The target was methyltransferase type 11 from Rhodobacterales, or possibly one domain of it.

Target sequence: MSDPYFDKVYKARTDEETRDLYDAWAKTYDAAVEGEGYATPRRCAEALHAFMPDTTAPILDFGCGTGLSGLALRLAGFTTIDGVDLSPGMLERARERQTYRNLSRIGTDDPLPEGYAAIAAIGVIGAGAAPLNALERIFDALDAGAMCVFSFNDHTLEDPEFEALVDRRIADGSLTRLFQEHGPHLPGKDIGSTVYVVEKK

Starting antibody Fv, numbered sequentially along each chain: VH: QVQLLESGAELARPGASVKLSCKASGYTFTSAWMQWVRQRPGQGLEWIGAILPSTGVTRYSQKFKGKATLTADTSSSTASMQLSSLASEDSAVYYCARTHGPDHYWGQGTSVTVSS VL: DIQMTQSPSSLSASLGGKVTITCKANQDIRNFVAWYQHKPGKGPRLLIYYTSNLKSGISSRFSGSGSGRDYSFSISNLEPEDAATYYCLQNFRFPLTFGGGTKLEIK

Predicted structure:
Amino acid sequence: MSDPYFDKVYKARTDEETRDLYDAWAKTYDAAVEGEGYATPRRCAEALHAFMPDTTAPILDFGCGTGLSGLALRLAGFTTIDGVDLSPGMLERARERQTYRNLSRIGTDDPLPEGYAAIAAIGVIGAGAAPLNALERIFDALDAGAMCVFSFNDHTLEDPEFEALVDRRIADGSLTRLFQEHGPHLPGKDIGSTVYVVEKK
Amino acid sequence: QVQLLESGAELARPGASVKLSCKASGYTFTSAWMQWVRQRPGQGLEWIGAILPSTGVTRYSQKFKGKATLTADTSSSTASMQLSSLASEDSAVYYCARTHGPDHYWGQGTSVTVSS
Amino acid sequence: DIQMTQSPSSLSASLGGKVTITCKANQDIRNFVAWYQHKPGKGPRLLIYYTSNLKSGISSRFSGSGSGRDYSFSISNLEPEDAATYYCLQNFRFPLTFGGGTKLEIK
Repeated sequence: MSDPYFDKVYKARTDEETRDLYDAWAKTYDAAVEGEGYATPRRCAEALHAFMPDTTAPILDFGCGTGLSGLALRLAGFTTIDGVDLSPGMLERARERQTYRNLSRIGTDDPLPEGYAAIAAIGVIGAGAAPLNALERIFDALDAGAMCVFSFNDHTLEDPEFEALVDRRIADGSLTRLFQEHGPHLPGKDIGSTVYVVEKK
Repeated sequence: QVQLLESGAELARPGASVKLSCKASGYTFTSAWMQWVRQRPGQGLEWIGAILPSTGVTRYSQKFKGKATLTADTSSSTASMQLSSLASEDSAVYYCARTHGPDHYWGQGTSVTVSS
Repeated sequence: DIQMTQSPSSLSASLGGKVTITCKANQDIRNFVAWYQHKPGKGPRLLIYYTSNLKSGISSRFSGSGSGRDYSFSISNLEPEDAATYYCLQNFRFPLTFGGGTKLEIK
């Protein structure tokens, strides 16, 4: 029923540990998250769609994993989706979906690609995944007028610094908050998430 | 094949309301914006608003706030626009349009005539 | 709200010729421009999306370009069926806004 990788992913603390864990998980990941009712990709894609009238615009799916987030973006109508991830095993699975225009590997300190109308960071920021500074790098990489959709699951929300970063960027005027809503993440494990959409000024 | 079938022509008195419908088929109704656009005689196209049926989110041109009300019924795959407090300026052809990535499909247009 | 100023409002051109229509936004719209053809008695038809992408099934005689606030649309090798009214549309932000339109007549 529960995949043992869930508990391990929330305990991984280094990029090497995270990469190795996701590579091992890649073969069974979709079945494991589907079995827990994984809701955040759909919630993020719909939230972004509500603020983007033209879904042909290029979207970067940051931390795309096996491509569930890209599939959710595709189902919401986005047709030009590039994906990046740390894990070669995840990228191989994402490629099989044929959802993405381009897929490439990105390391923790690699520069983010530019020129996207939006960056999605769906289920990738916080415990067991990318650290807080990855989100700040995403915000800095946005062009003026570009958007970011992202989520913090309940484990991530236990650390107030994640939402504090977002609050600081809104308060200093570099971002506008368009959407914020808590809701289902992995309801089979009773885990929620907060979905944000922001616009870079 | 995507199809949008708009309701038939309307003749209305000033001050009345009418409800135009747009029945969709051939695609997943909930996944795409349904747009509403009008053209008055001798004038250009005017964007009225849009509804996203999956969430019920609506967007309106400022000019049409209070004039137009957009709804969607997912069980019948039908988007509707109610026009209230009709005036002669509201006489126009009204289009619904579904937009999904590069695929844009338009209804045939519904004529609304407001006369005393 | 974003305003789109479309020029010219009308024009005439000869068969086989080329025309160019422009739209200027009152702010940077980051290439979020679509171009539509509209003929009486029919619904509008999408030709170009996201500044320069040709809609599948549309002739390569149609093209679009631009950036920032300034966008252009061209029809080359004009044919009789190109007589229509053409509109730009910004779809960067809600509310969406059309340009005023350009009526093209073929001599």

Every structure and effect described here was computed, and none was measured.

The first step, VH R59K/VL R30S, was predicted to be severely damaging. VH R59 had hydrogen-bonded to the backbone of target A50, while VL R30 had formed a salt bridge with target D143 and a hydrogen bond to the A144 backbone. Lysine and serine kept only glancing contacts. Either loss could have been responsible, and the starting design remained the current lead.

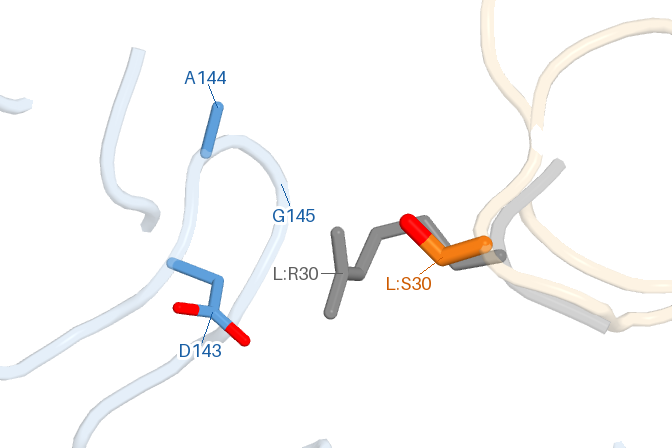
VL R30S beside target D143, A144 and G145, with the old side chain gray, the new one orange and target residues blue. The close-ups each come from a single predicted structure, whose polar contacts are dashed; the text follows the consensus of the predictions, so the two can differ.

Next came VL N91D, predicted to be damaging. This CDR-L3 asparagine had rested against target P53 and D54. Aspartate put a second negative charge beside D54, so repulsion was the likely cause. VL Y50 also lost touch with target P58.

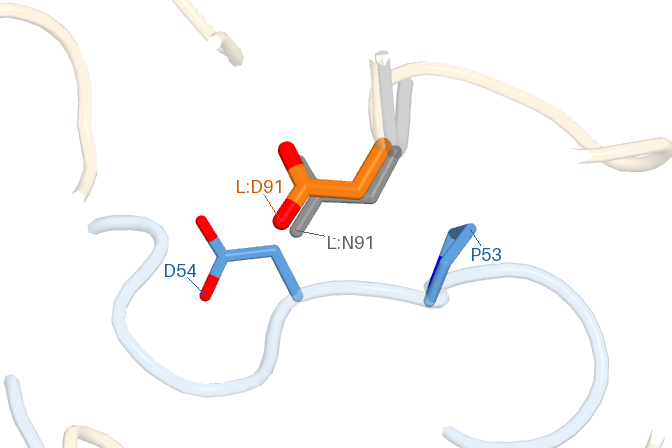
VL N91D with target P53 and D54.

For VH W33Y/VL F94I, the prediction was damaging too. The CDR-H1 tryptophan had covered target H49 and A50 and hydrogen-bonded to H49, whereas tyrosine merely leaned on H49. In CDR-L3, isoleucine gave up the phenylalanine's contact with target P53. Both sites lost something, so neither could be singled out.

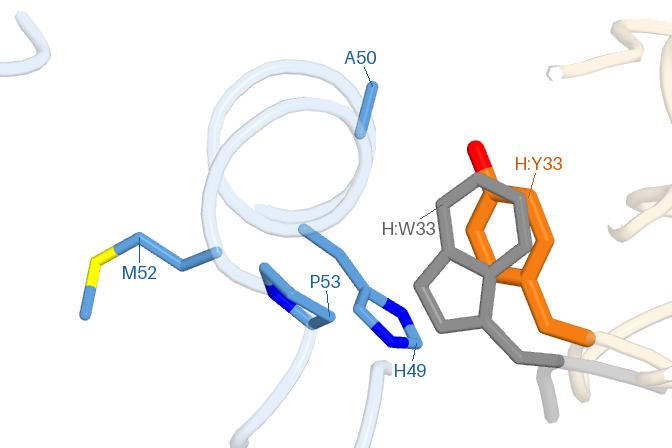
VH W33Y with target H49, A50, M52 and P53.

The framework mutation VL Y49M was predicted to be severely damaging. Methionine met target T56 just as tyrosine had, so the contacts alone did not explain it.

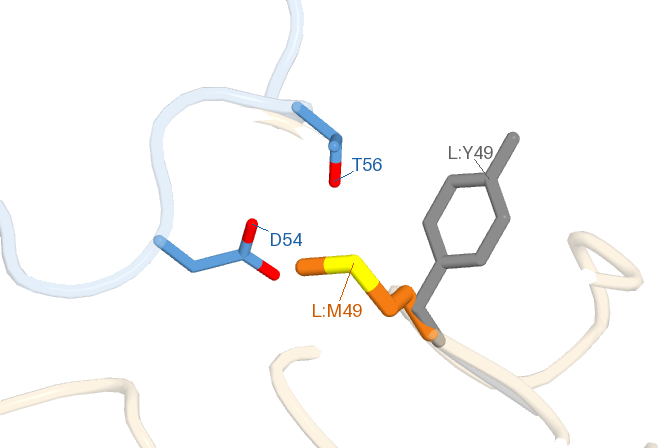
VL Y49M with target D54 and T56.

In step five, VL F32L was predicted to be advantageous. The CDR-L1 phenylalanine had touched target D54, A57 and A117. Leucine kept the first two, and VL N91 gained a hydrogen bond to target D54. Perhaps the smaller side chain let this target loop settle more comfortably. This design became the current lead.

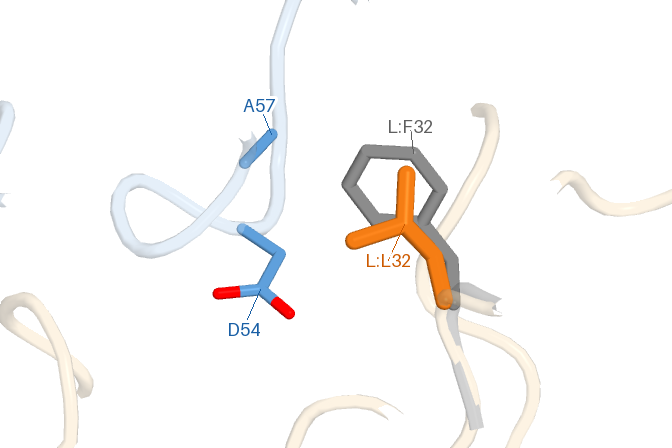
VL F32L with target D54 and A57, the old binder laid onto the new pose.

Then VH F29L was predicted to be advantageous. Phenylalanine at this CDR-H1 position had made no steady target contact, but leucine lay against target Y22. Nearby, VH Y27 reached target R19 and the VH Q1 backbone hydrogen-bonded to target D15, suggesting a broader fit against this helical surface. The mutation joined the current lead.

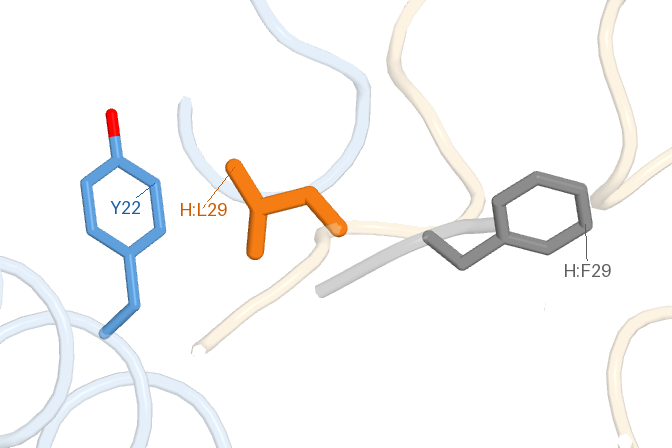
VH F29L with target Y22, the old binder laid onto the new pose.

Step seven, VH P102M in CDR-H3, was predicted to be damaging. Proline had nestled against target Y10, T56 and T79, while methionine only grazed the threonines. VH W33 also lost target P53, and VL R30 its hydrogen bond to target A144. The rigid ring may have held the loop in a suitable shape.

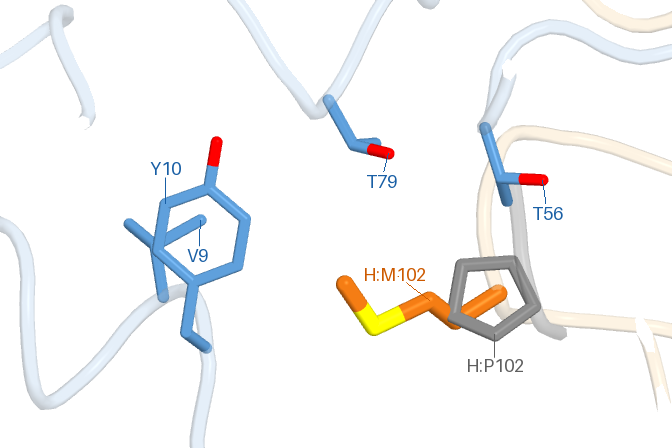
VH P102M with target V9, Y10, T56 and T79.

VL N91A was predicted to be tolerated. Alanine still touched target D54 but could not hydrogen-bond to it, and VL F94 picked up target F51. The bond was apparently dispensable. With no gain, the current lead kept its asparagine.

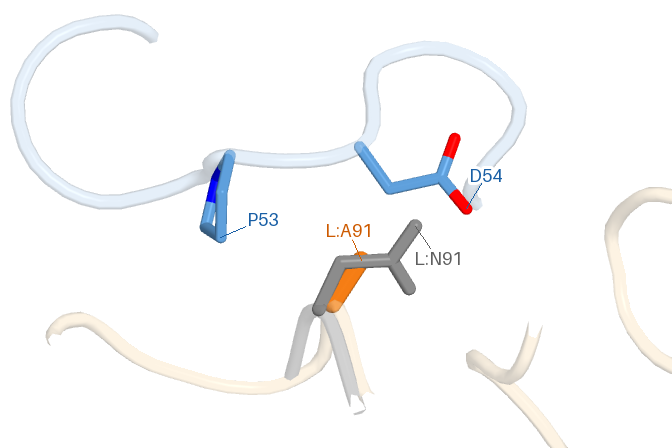
VL N91A with target P53 and D54.

The CDR-H2 pair VH P53M/T55I was predicted to be advantageous. Neither proline nor methionine made steady target contact, and isoleucine sat against target E46 as threonine had. The gains lay nearby: VH S31 hydrogen-bonded to target E46 and H49, and VH L52 reached target A50. Some contacts disappeared, including the hydrogen bonds from VH Q1 and VL N91. The loops may have seated better on this helix, though neither mutation could be credited alone. Both entered the current lead.

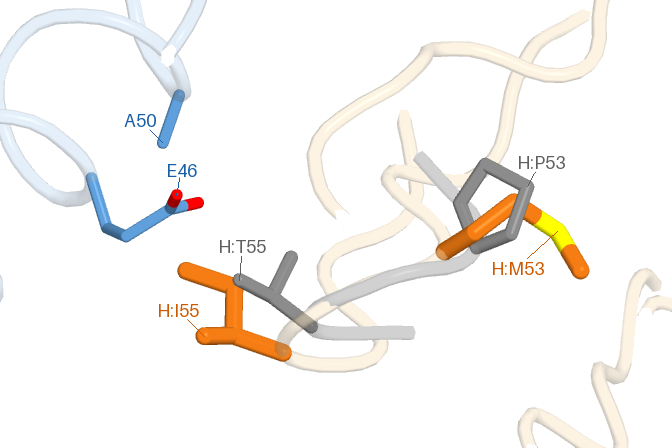
VH P53M/T55I with target E46 and A50.

With VL Y50L/F94S, the prediction was severely damaging. VL Y50 had rested on target A57 and P58, and VL F94 on target P53. The Fv now adopted a different pose, with leucine against target R177 and serine making no steady contact. Removing two aromatic rings together plausibly unseated it.

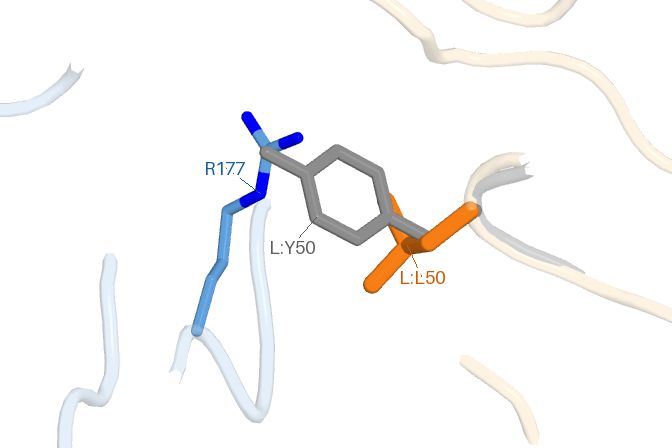
VL Y50L with target R177, the old binder laid onto the new pose.

Step eleven, VH W33L/VL R93H, was predicted to be damaging. Leucine lacked the tryptophan's hydrogen bond and only brushed target H49 and P53. Histidine preserved the arginine's hydrogen bond to the target G145 backbone, but lost its contact with M147 and salt bridge with E199. Shorter reach at either site could have explained the result.

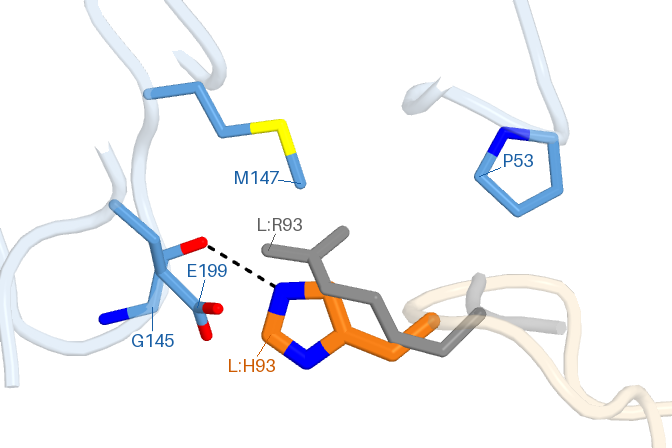
VL R93H with target P53, G145, M147 and E199.

VL Y49F was predicted to be tolerated, leaving the current lead unchanged. Phenylalanine kept the contact with target T56 and added target F6. Set beside the methionine result, this suggested that the aromatic ring mattered and the hydroxyl did not.

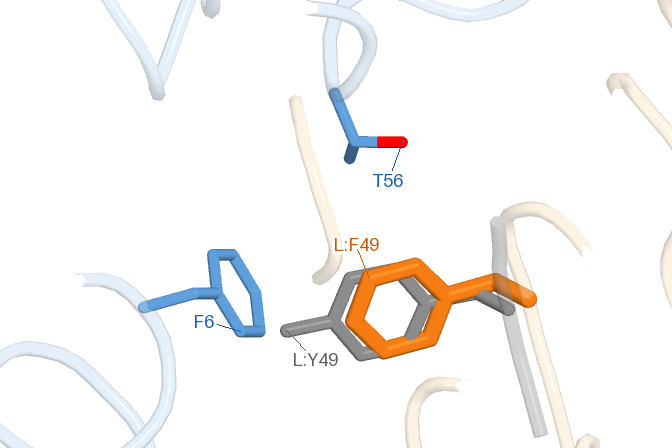
VL Y49F with target F6 and T56.

For VH R59P, in CDR-H2, the prediction was damaging. Proline had no way to donate the arginine's hydrogen bond to the target A50 backbone, which probably contributed. It made no steady target contact, and VH I55 lost target E46.

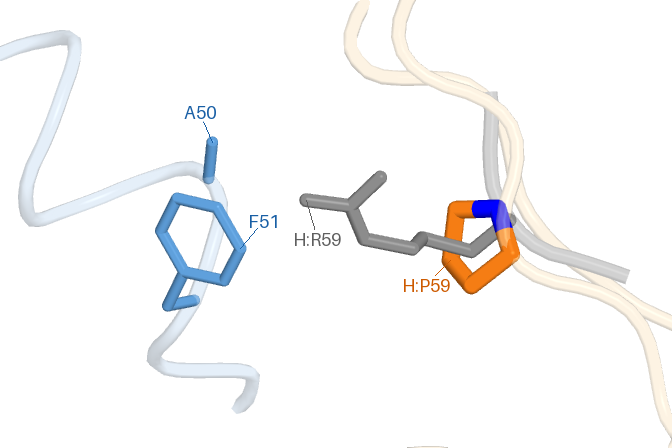
VH R59P with target A50 and F51.

Step fourteen, VL F92H, was predicted to be tolerated and was not carried forward. Both rings only skimmed target P53 and G145, so there was seemingly little to gain or lose.

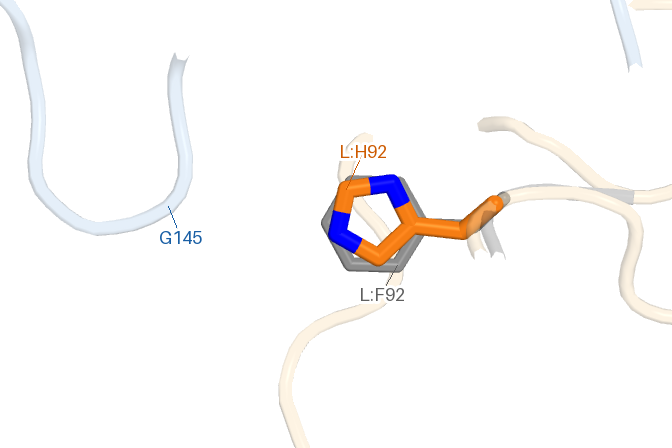
VL F92H with target G145.

VL N91A, tried again on the newer current lead, was once more predicted to be tolerated. Alanine kept target D54 but lost target P53, and the asparagine stayed. This strengthened the inference that aspartate's problem had been its charge.

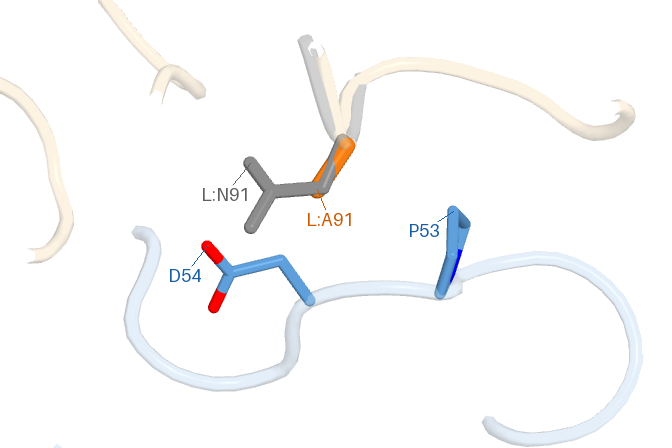
VL N91A with target P53 and D54.

VH R59M was predicted to be damaging. Methionine offered length but no hydrogen-bond donor, and only grazed target A50. VH S31, S54 and I55 all lost target E46, suggesting that the arginine helped hold the neighboring loops against this helix.

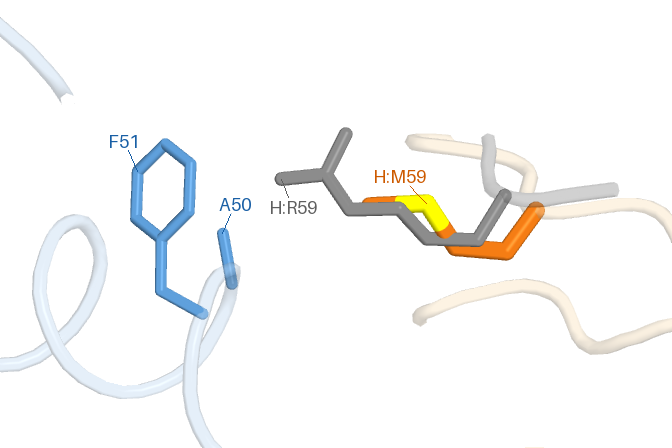
VH R59M with target A50 and F51.

VL Y50D, in CDR-L2, was predicted to be severely damaging. Aspartate gained a hydrogen bond to target T56, but gave up the ring's contacts with A57 and P58 and brought negative charge close to D54. The same three VH contacts with target E46 vanished. Repulsion and lost packing probably both played a part.

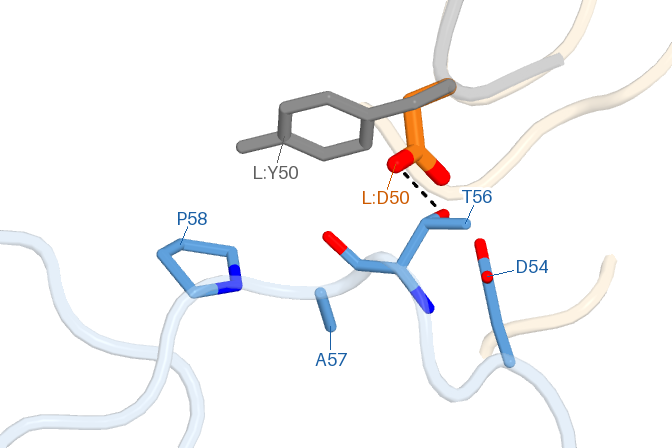
VL Y50D with target D54, T56, A57 and P58.

The best design overall therefore carried VH F29L/P53M/T55I and VL F32L. Together these were predicted to be strongly advantageous over the start, with a confidently modelled interface.

Its sequence: VH: QVQLLESGAELARPGASVKLSCKASGYTLTSAWMQWVRQRPGQGLEWIGAILMSIGVTRYSQKFKGKATLTADTSSSTASMQLSSLASEDSAVYYCARTHGPDHYWGQGTSVTVSS VL: DIQMTQSPSSLSASLGGKVTITCKANQDIRNLVAWYQHKPGKGPRLLIYYTSNLKSGISSRFSGSGSGRDYSFSISNLEPEDAATYYCLQNFRFPLTFGGGTKLEIK

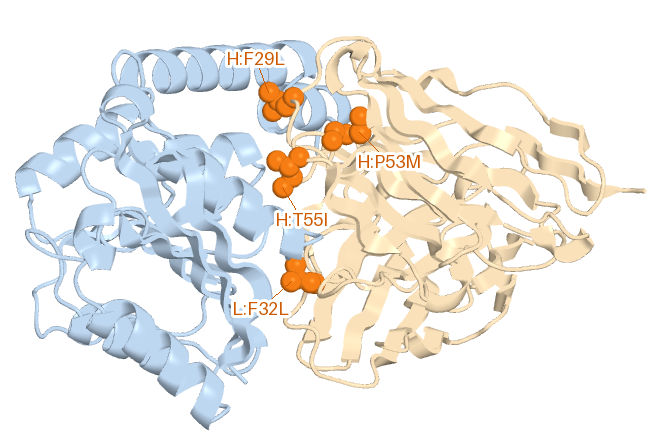
The whole final complex, with the target pale blue, the binder pale orange and side chains that differ from the start as orange spheres.

So what did this target want? Along its E46–A50 helix, the predictions favored hydrogen-bond donors: arginine at VH 59, supported by serines at VH 31 and 54, which were never varied, and tryptophan at VH 33, which was changed only in pairs. They also favored VH M53 and I55 together, leucine at VH 29 against target Y22, and proline at VH 102 against target T56 and T79.

Around the target's P53–P58 loop, they favored an aromatic ring at VL 49, tyrosine at VL 50, leucine over phenylalanine at VL 32, and a small neutral residue at VL 91. VL 92 accepted either ring tried. Paired mutations suggested, less firmly, keeping VL F94 against target P53, and the arginines VL R30 and R93 opposite target D143 and E199. What the predictions disfavored was negative charge near target D54, stripping the aromatic rings from VL 49 and 50, and replacing VH R59 or P102.